Student: A lone arginine sits among the aromatic and aliphatic side chains of this site, on a reductase C-terminal domain-containing protein from Actinomycetes. The binder is a nanobody, numbered sequentially rather than by an antibody scheme.

The target sequence is: MEYVGFVKPGGYDQVVFRGDVAAREFIAFWLKDDRVLAGMNVNIWDVIEPIEELIRARTPVDPRALADPDQPLDHLPR

The starting nanobody is: QVQLVETGGGLVQPGGSLKLSCAASGSINAETIVGWYRQAPGKQRELVATMPTEDNISSEDSVKGRFTISRDNAKNTVYLQMNSLKPEDTAVYYCNALLLGPNAGDYWGQGTQVTVSS

Predicted complex (target, then binder):
């Protein structure tokens, strides 16, 4: 499990899950105003760079696309 | 740091009921993913029920309609209500709490034995 990014207390308004939470194979994202502030992978590998790119971009993402495992993280609607 | 202690296991006849409790000694919050797992002799540990949020519950097909996971955040306690018990439900039942965020942790209880036998 790896956590990247930063969220101050009270600094997010949504947590979005992507993947299969029951199978313990997922990513959690902390958002504010549809912008990714932090992310955490659970039993999903090679996703840290895409998560960090979303955080650095600071542009709104569609939370539904973010939650959709069939939607590539590096090709999300901006 | 979270410690989990299961209680409520025991011997019960087929068709009977038990309610398991899992007390957490540290803080768990609304984003903590809780679940119950079981391991029968000679088998791998399997998911019984999980509750990623208070409004989202997932259960194994073999226990659907019979087992209900719930939680009381004020008491830091997770429950598993088991009804219509069958001999196939005999196992050690484990509580799990998966904490998310910068202080993430995957915590397991020591387990409580449930035996369903005439």
């Amino acid at each position: 499990m790896e956590y990247v990014g930063f969220v101050k207390p009270g600094g997010y308004d949504q947590v979005v899950f992507r993947g299969d939470v029951a199978a313990r194979e997922f990513i959690a994202f902390w958002l504010k105003d549809d912008r990714v502030l932090a992310g955490m992978n659970v039993n999903i590998w090679d996703v840290i760079e895409p998560i960090e790119e979303l955080i650095r971009a600071r542009t709104p993402v569609d939370p539904r696309a973010l939650a959709d495992p069939d939607q590539p993280l590096d090709h999300l609607p901006r | 740091q979270v410690q989990l202690v299961e209680t409520g296991g025991g011997l019960v006849q087929p068709g009977g009921s038990l309610k398991l409790s899992c007390a957490a000694s540290g803080s768990i919050n609304a984003e903590t993913i809780v679940g119950w797992y079981r391991q029968a002799p000679g088998k791998q540990r399997e998911l019984v029920a999980t509750m990623p949020t208070e409004d989202n519950i997932s259960s194994e097909d073999s226990v659907k309609g019979r087992f209900t996971i719930s939680r009381d955040n004020a008491k830091n306690t997770v429950y598993l209500q088991m009804n219509s018990l069958k001999p196939e439900d005999t196992a050690v039942y484990y509580c799990n709490a998966l904490l998310l965020g910068p202080n993430a942790g995957d915590y397991w209880g020591q387990g409580t034995q449930v035996t369903v036998s005439s």

How do they meet?

Tutor: All structures and binding effects here are computed, with nothing measured in a laboratory. That arginine, the target's Arg24, forms a salt bridge with the binder's Asp106 and a hydrogen bond with its Asn96, both in CDR3. In the same loop, Leu100 rests on the target's strand residues Phe17, Phe26, Trp30 and Met40, with the binder's Leu98, Pro102 and Ala104 packing nearby. From CDR1, Glu31 hydrogen-bonds to target Tyr12, while the binder's Leu47 and Thr50 cover Ala22 in a target helix.

Student: What does Pro52→Ala do in the binder's CDR2?

Tutor: It is predicted to be beneficial. Proline lies against target Val21, whereas alanine meets Phe17. The smaller, less constrained residue may let the loop settle against that ring. This mutant becomes the working design, on which mutations are made and judged until a better one replaces it.

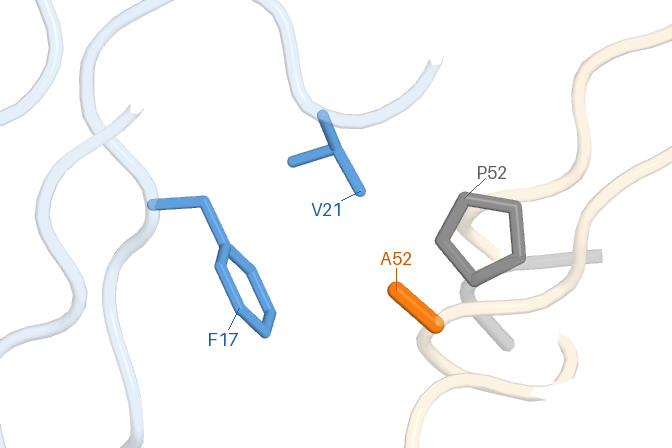
Pro52→Ala beside target Phe17 and Val21, with the old side chain gray, the new one orange and target residues blue. Dashes in these pictures mark polar contacts in a single prediction; the text follows the consensus of the predictions, so the two can differ.

Student: What about Ile33→Tyr + Ala52→Ser + Leu100→Ala?

Tutor: That mutant is expected to be a weaker binder. Ile33, in CDR1, touches target Phe17, Val21 and Phe26, but tyrosine misses Phe26, and Ser52 has no lasting contact. Ala100 keeps only Trp30 of leucine's partners and meets target Tyr3 and Val7 as the nanobody shifts. Alanine may be too small for that hydrophobic patch, though the three effects cannot be separated.

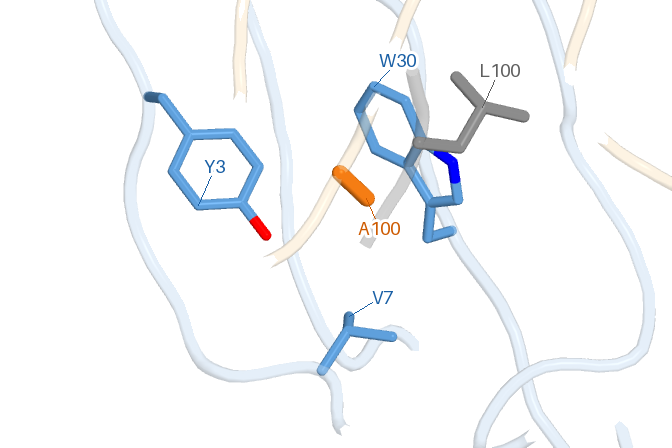
Leu100→Ala with target Tyr3, Val7 and Trp30, the old binder overlaid on the new pose.

Student: And Ile33→Trp + Ala52→Phe + Leu100→Ile?

Tutor: The combination is predicted to be strongly deleterious. No reliable arrangement of the complex emerges, so there are no new contacts to read. Binder positions 33 and 52 both face target Phe17, and enlarging both could crowd it.

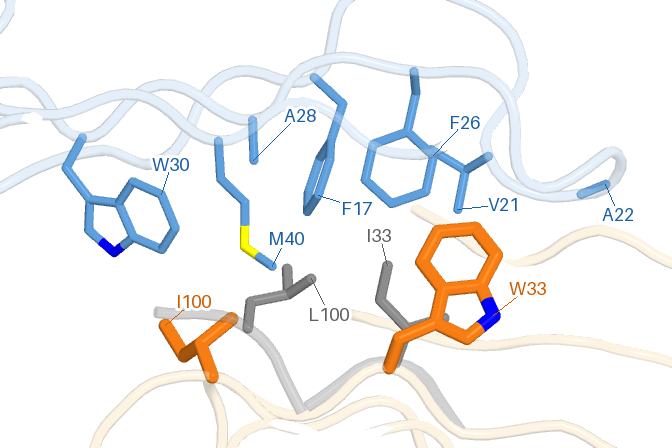
Leu100→Ile and Ile33→Trp overlaid on the earlier pose, near target Phe17, Val21, Phe26, Trp30 and Met40.

Student: How does Glu31→Asp + Ile33→Leu + Pro102→Trp fare?

Tutor: A weaker binder is expected. Asp31 keeps the hydrogen bond to target Tyr12 and adds one to Trp30, and Trp102 leans on target Tyr3 as proline does. Leu33, however, loses isoleucine's contact with target Phe17, which is one plausible cost.

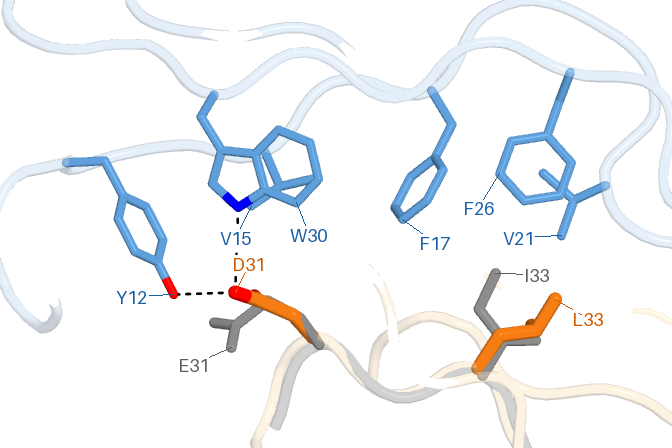
Glu31→Asp and Ile33→Leu with target Tyr12, Phe17, Val21, Phe26 and Trp30.

Student: What happens with Ile33→Leu + Leu98→Phe + Gly101→Ser?

Tutor: It is expected to be a much weaker binder. Leu33 retains isoleucine's partners this time, and Phe98 adds target Arg24 and Val42 to leucine's Met1 and Phe26. Ser101 presses on target Trp30, which glycine only grazes. The binder's Pro102 leaves target Tyr3, and its Tyr37 loses a hydrogen bond to Arg24. Replacing glycine may distort CDR3, but the contacts single out no culprit.

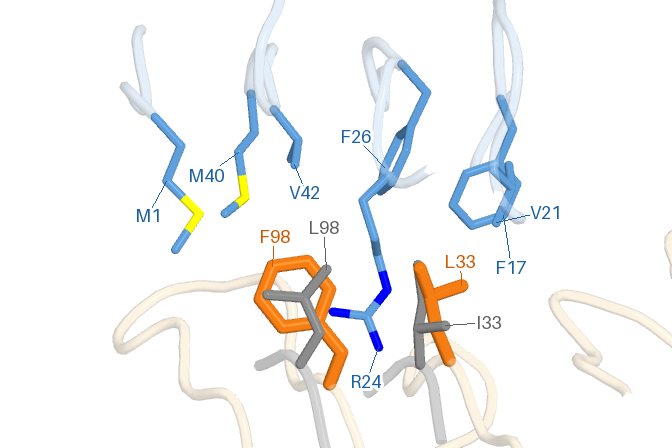
Leu98→Phe and Ile33→Leu with target Met1, Phe17, Val21, Arg24, Phe26 and Val42.

Student: And Leu98→Asp + Leu100→Trp + Pro102→Met?

Tutor: These mutations are predicted to be severely deleterious, leaving no dependable binding pose. Aspartate would put a charge where leucine meets target Met1 and Phe26, and tryptophan may overfill the space around binder position 100.

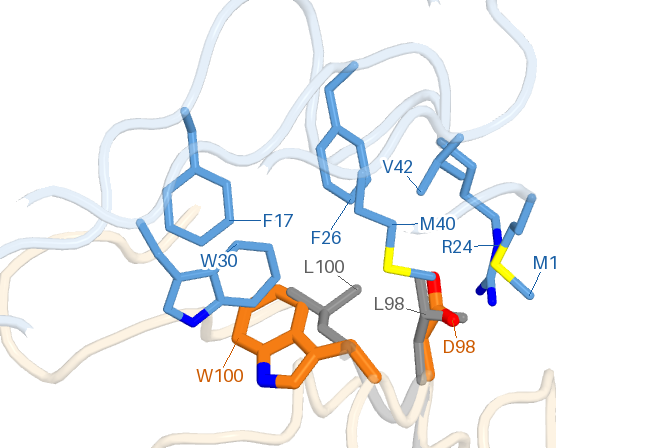
Leu100→Trp and Leu98→Asp overlaid on the earlier pose, near target Met1, Phe17, Phe26, Trp30 and Met40.

Student: What of Thr53→Ser + Leu98→Phe + Pro102→Arg?

Tutor: This one is expected to be a stronger binder, and it becomes the working design. Ser53 gives up a faint touch on target Phe17, and Arg102 stays against Tyr3. Phe98 again spans target Met1, Arg24, Phe26 and Val42, and an aromatic ring suits both hydrophobic neighbors and arginine's flat charged group. That wider coverage may help, though it is not isolated. The binder's Tyr37 loses its hydrogen bond here too, so neither that loss nor Phe98 alone seems to explain the earlier Phe98 mutant's setback.

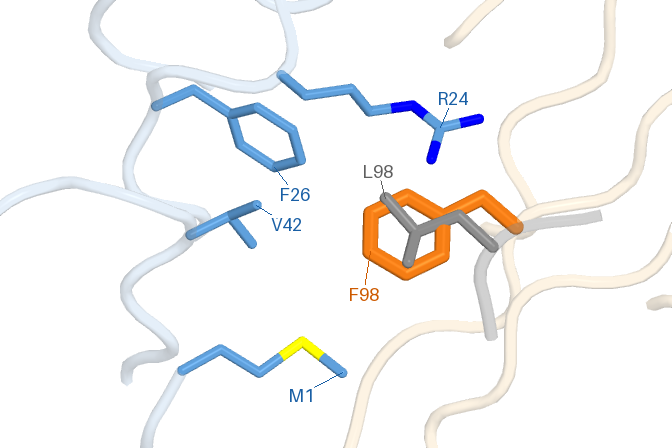
Leu98→Phe with target Met1, Arg24, Phe26 and Val42.

Student: How about Ile33→Pro + Leu100→Phe + Gly101→Ala?

Tutor: A far weaker binder is expected. Pro33 loses target Phe26, Ala101 finds no stable partner, and the binder's Arg102 leaves target Tyr3. Phe100 keeps leucine's partners and adds target Ala28, so extra contact does not guarantee improvement. Proline and the loss of glycine both restrict the backbone, which may strain the loops.

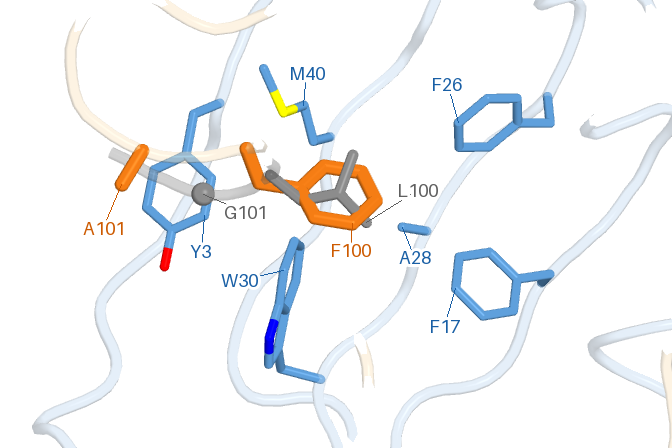
Leu100→Phe and Gly101→Ala with target Tyr3, Phe17, Phe26, Ala28, Trp30 and Met40.

Student: What does Leu100→Gln + Arg102→Ala + Asp106→Thr do?

Tutor: It is predicted to be highly deleterious, and the nanobody cannot be placed with confidence. Glutamine would bring a polar amide into the hydrophobic patch, while threonine cannot replace the salt bridge to target Arg24. Either could be costly.

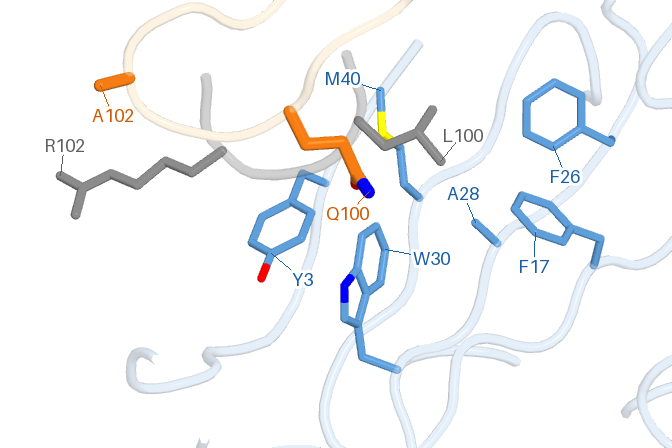
Leu100→Gln and Arg102→Ala overlaid on the earlier pose, near target Tyr3, Phe17, Phe26, Trp30 and Met40.

Student: And Asn56→Ser + Asn96→Arg + Asp106→Tyr?

Tutor: That is expected to be a much weaker binder, again without a trustworthy pose. Asn56 only skims the target, but Asn96 and Asp106 are the polar partners of its Arg24. Removing both and placing a positive charge nearby probably turns attraction into repulsion.

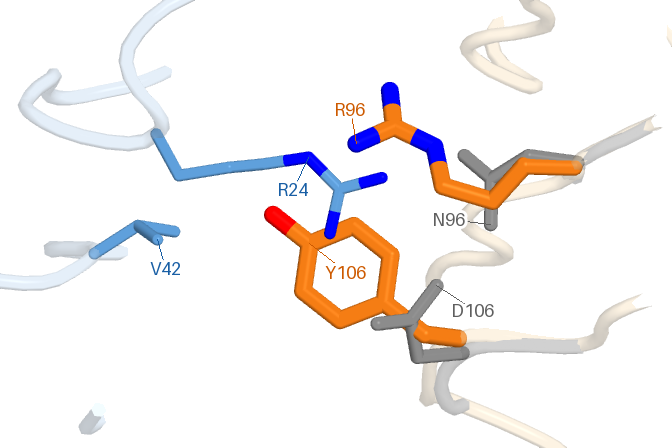
Asp106→Tyr and Asn96→Arg overlaid on the earlier pose, near target Arg24 and Val42.

Student: What comes of Ser58→Asn + Phe98→Tyr + Leu100→Trp?

Tutor: The set is predicted to be strongly deleterious. Asn58 stays marginal, and Tyr98 gains a hydrogen bond to target Arg24. But Trp100 abandons leucine's whole patch for target Tyr3 and Val7. The nanobody shifts, its Glu31 losing the bond to target Tyr12 and its Thr50 leaving Ala22. Tryptophan is probably too large for leucine's place.

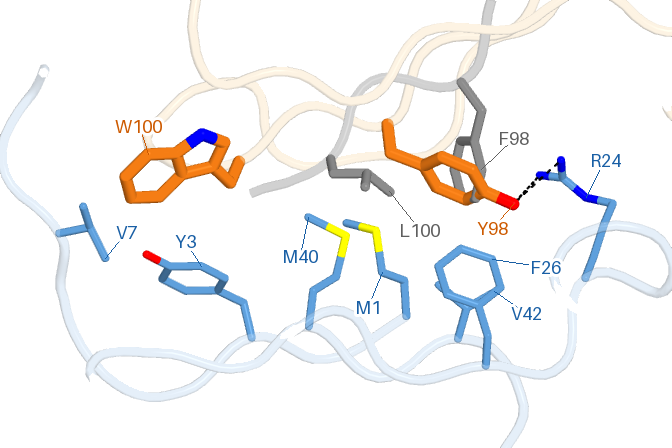
Phe98→Tyr and Leu100→Trp with target Tyr3, Val7, Arg24, Phe26 and Met40.

Student: And Ile33→Val + Leu100→Ile + Arg102→Asn?

Tutor: Together they are predicted to be beneficial, and all three enter the working design. Val33 keeps target Phe17 and Val21 while releasing Phe26, Ile100 holds all of leucine's partners, and Asn102 still meets target Tyr3. In CDR1, Ala30 now reaches target Val15, and Glu31 settles against Trp30 while losing its hydrogen bond to Tyr12. A smaller residue at 33 may let that loop reseat, but the credit belongs to the group. Ile100's presence here also suggests that the bulky aromatics were the trouble in its earlier mutant.

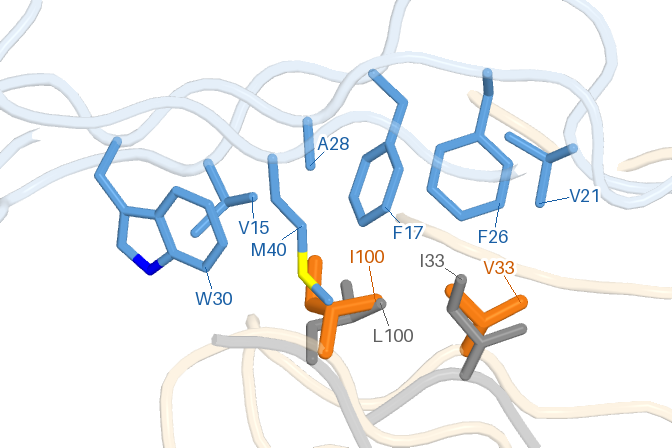
Leu100→Ile and Ile33→Val with target Val15, Phe17, Val21, Phe26, Trp30 and Met40.

Student: What about Ile100→Val alone?

Tutor: It is predicted to be roughly neutral, so Ile100 stays. Valine touches the same target residues plus Ala28. The patch apparently accepts either of these branched aliphatic side chains.

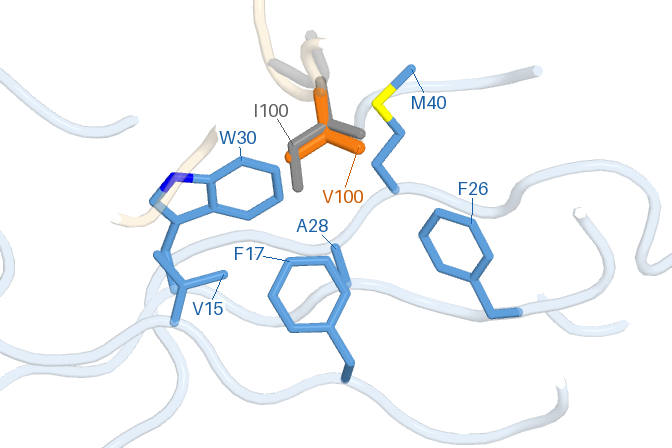
Ile100→Val with target Phe17, Phe26, Ala28, Trp30 and Met40.

Student: How does Asn56→Gln + Ser58→Glu + Gly101→Ser fare?

Tutor: This mutant is expected to be a far weaker binder. Gln56 turns a glancing contact into packing and a backbone hydrogen bond with target Phe17. Yet Glu58 and Ser101 hold nothing steadily, and the binder's Ile100 loses target Met40. Once more, replacing Gly101 accompanies a lost contact next door, hinting that CDR3's shape depends on it.

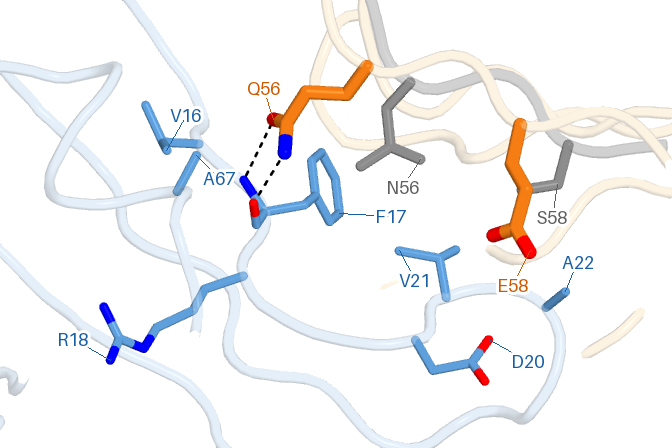
Asn56→Gln and Ser58→Glu near target Phe17, Arg18, Asp20, Val21 and Ala22.

Student: And Asn96→Arg + Ile100→Arg + Gly101→Thr?

Tutor: They are predicted to be severely deleterious, with no credible complex to inspect. One arginine would face the like charge of target Arg24, and the other would enter the hydrophobic patch. Threonine may also restrict the loop.

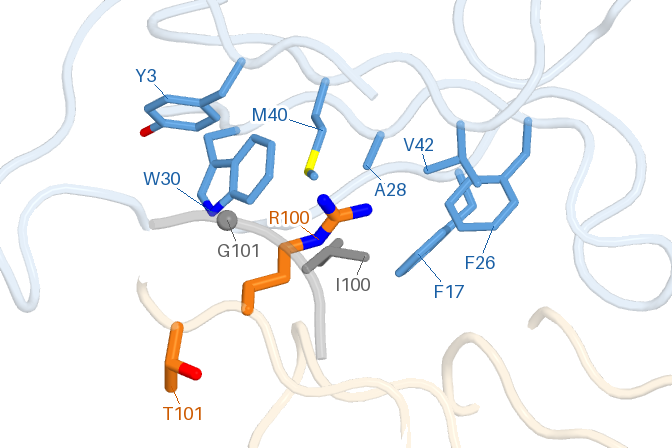
Ile100→Arg and Gly101→Thr overlaid on the earlier pose, near target Tyr3, Phe17, Phe26, Trp30 and Met40.

Student: What happens with Ala30→Tyr + Glu31→Leu + Val33→Tyr?

Tutor: A much weaker binder is expected, and its placement is uncertain. Leucine cannot reproduce Glu31's hydrogen bond to target Trp30, and the tyrosines may not fit where small residues meet target Val15, Phe17 and Val21.

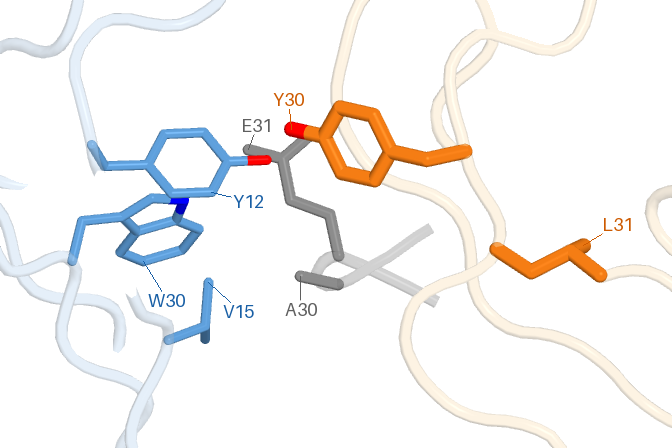
Ala30→Tyr and Glu31→Leu overlaid on the earlier pose, near target Tyr12, Val15 and Trp30.

Student: What about Asn56→Arg + Phe98→Tyr + Ala104→Met?

Tutor: That combination is predicted to be deleterious. Arg56 hydrogen-bonds to the target backbone at Phe17 and Gly19, Tyr98 keeps phenylalanine's partners, and Met104 reaches target Met1 and Met40. The binder's framework Leu47 loses target Ala22, but the contacts do not clearly explain the result.

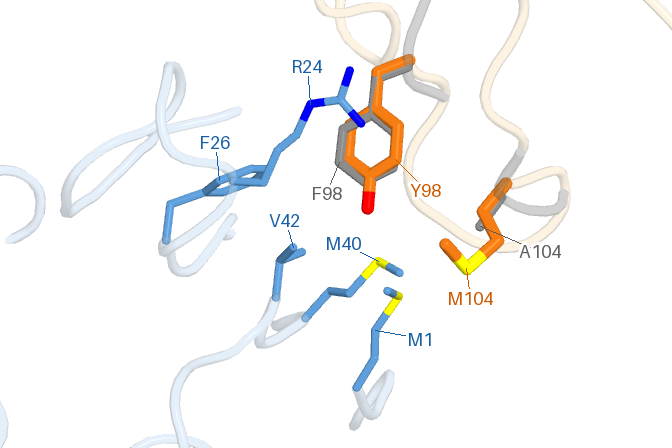
Phe98→Tyr and Ala104→Met with target Met1, Arg24, Phe26, Met40 and Val42.

Student: Which design comes out best overall?

Tutor: The one carrying Ile33→Val + Pro52→Ala + Thr53→Ser + Leu98→Phe + Leu100→Ile + Pro102→Asn. It is expected to be a much stronger binder than the starting nanobody, and its interface is predicted with confidence.

Its sequence is: QVQLVETGGGLVQPGGSLKLSCAASGSINAETVVGWYRQAPGKQRELVATMASEDNISSEDSVKGRFTISRDNAKNTVYLQMNSLKPEDTAVYYCNAFLIGNNAGDYWGQGTQVTVSS

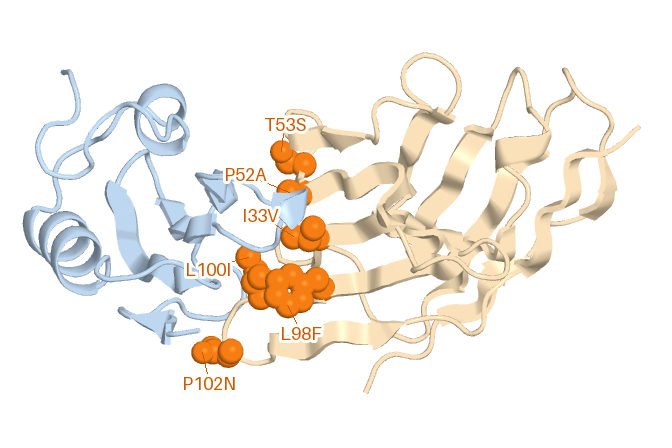
The whole final complex, with the target pale blue, the binder pale orange and side chains that differ from the start as orange spheres.

Student: So what does this target want from a binder?

Tutor: The predictions favor a medium, branched aliphatic residue at binder position 100, whether isoleucine, valine or leucine, against target Phe17, Phe26, Trp30 and Met40. Around target Arg24, they favor the binder's Asp106 for the salt bridge, Asn96 for the hydrogen bond and Phe98 for packing. Facing target Phe17 and Val21, they prefer compact side chains, Val33 and Ala52. The best design also keeps Glu31 as a polar partner for target Trp30, Leu47 and Thr50 over Ala22, and glycine at 101, while varied side chains at 102 can reach target Tyr3.

They disfavor large aromatics at 33, tiny, polar or aromatic residues at 100, arginine at 96, and replacing Gly101 or Asp106. Most of these preferences are inferred from combined mutations. Across them, new hydrogen bonds at the rim are not predicted to make up for disturbed packing.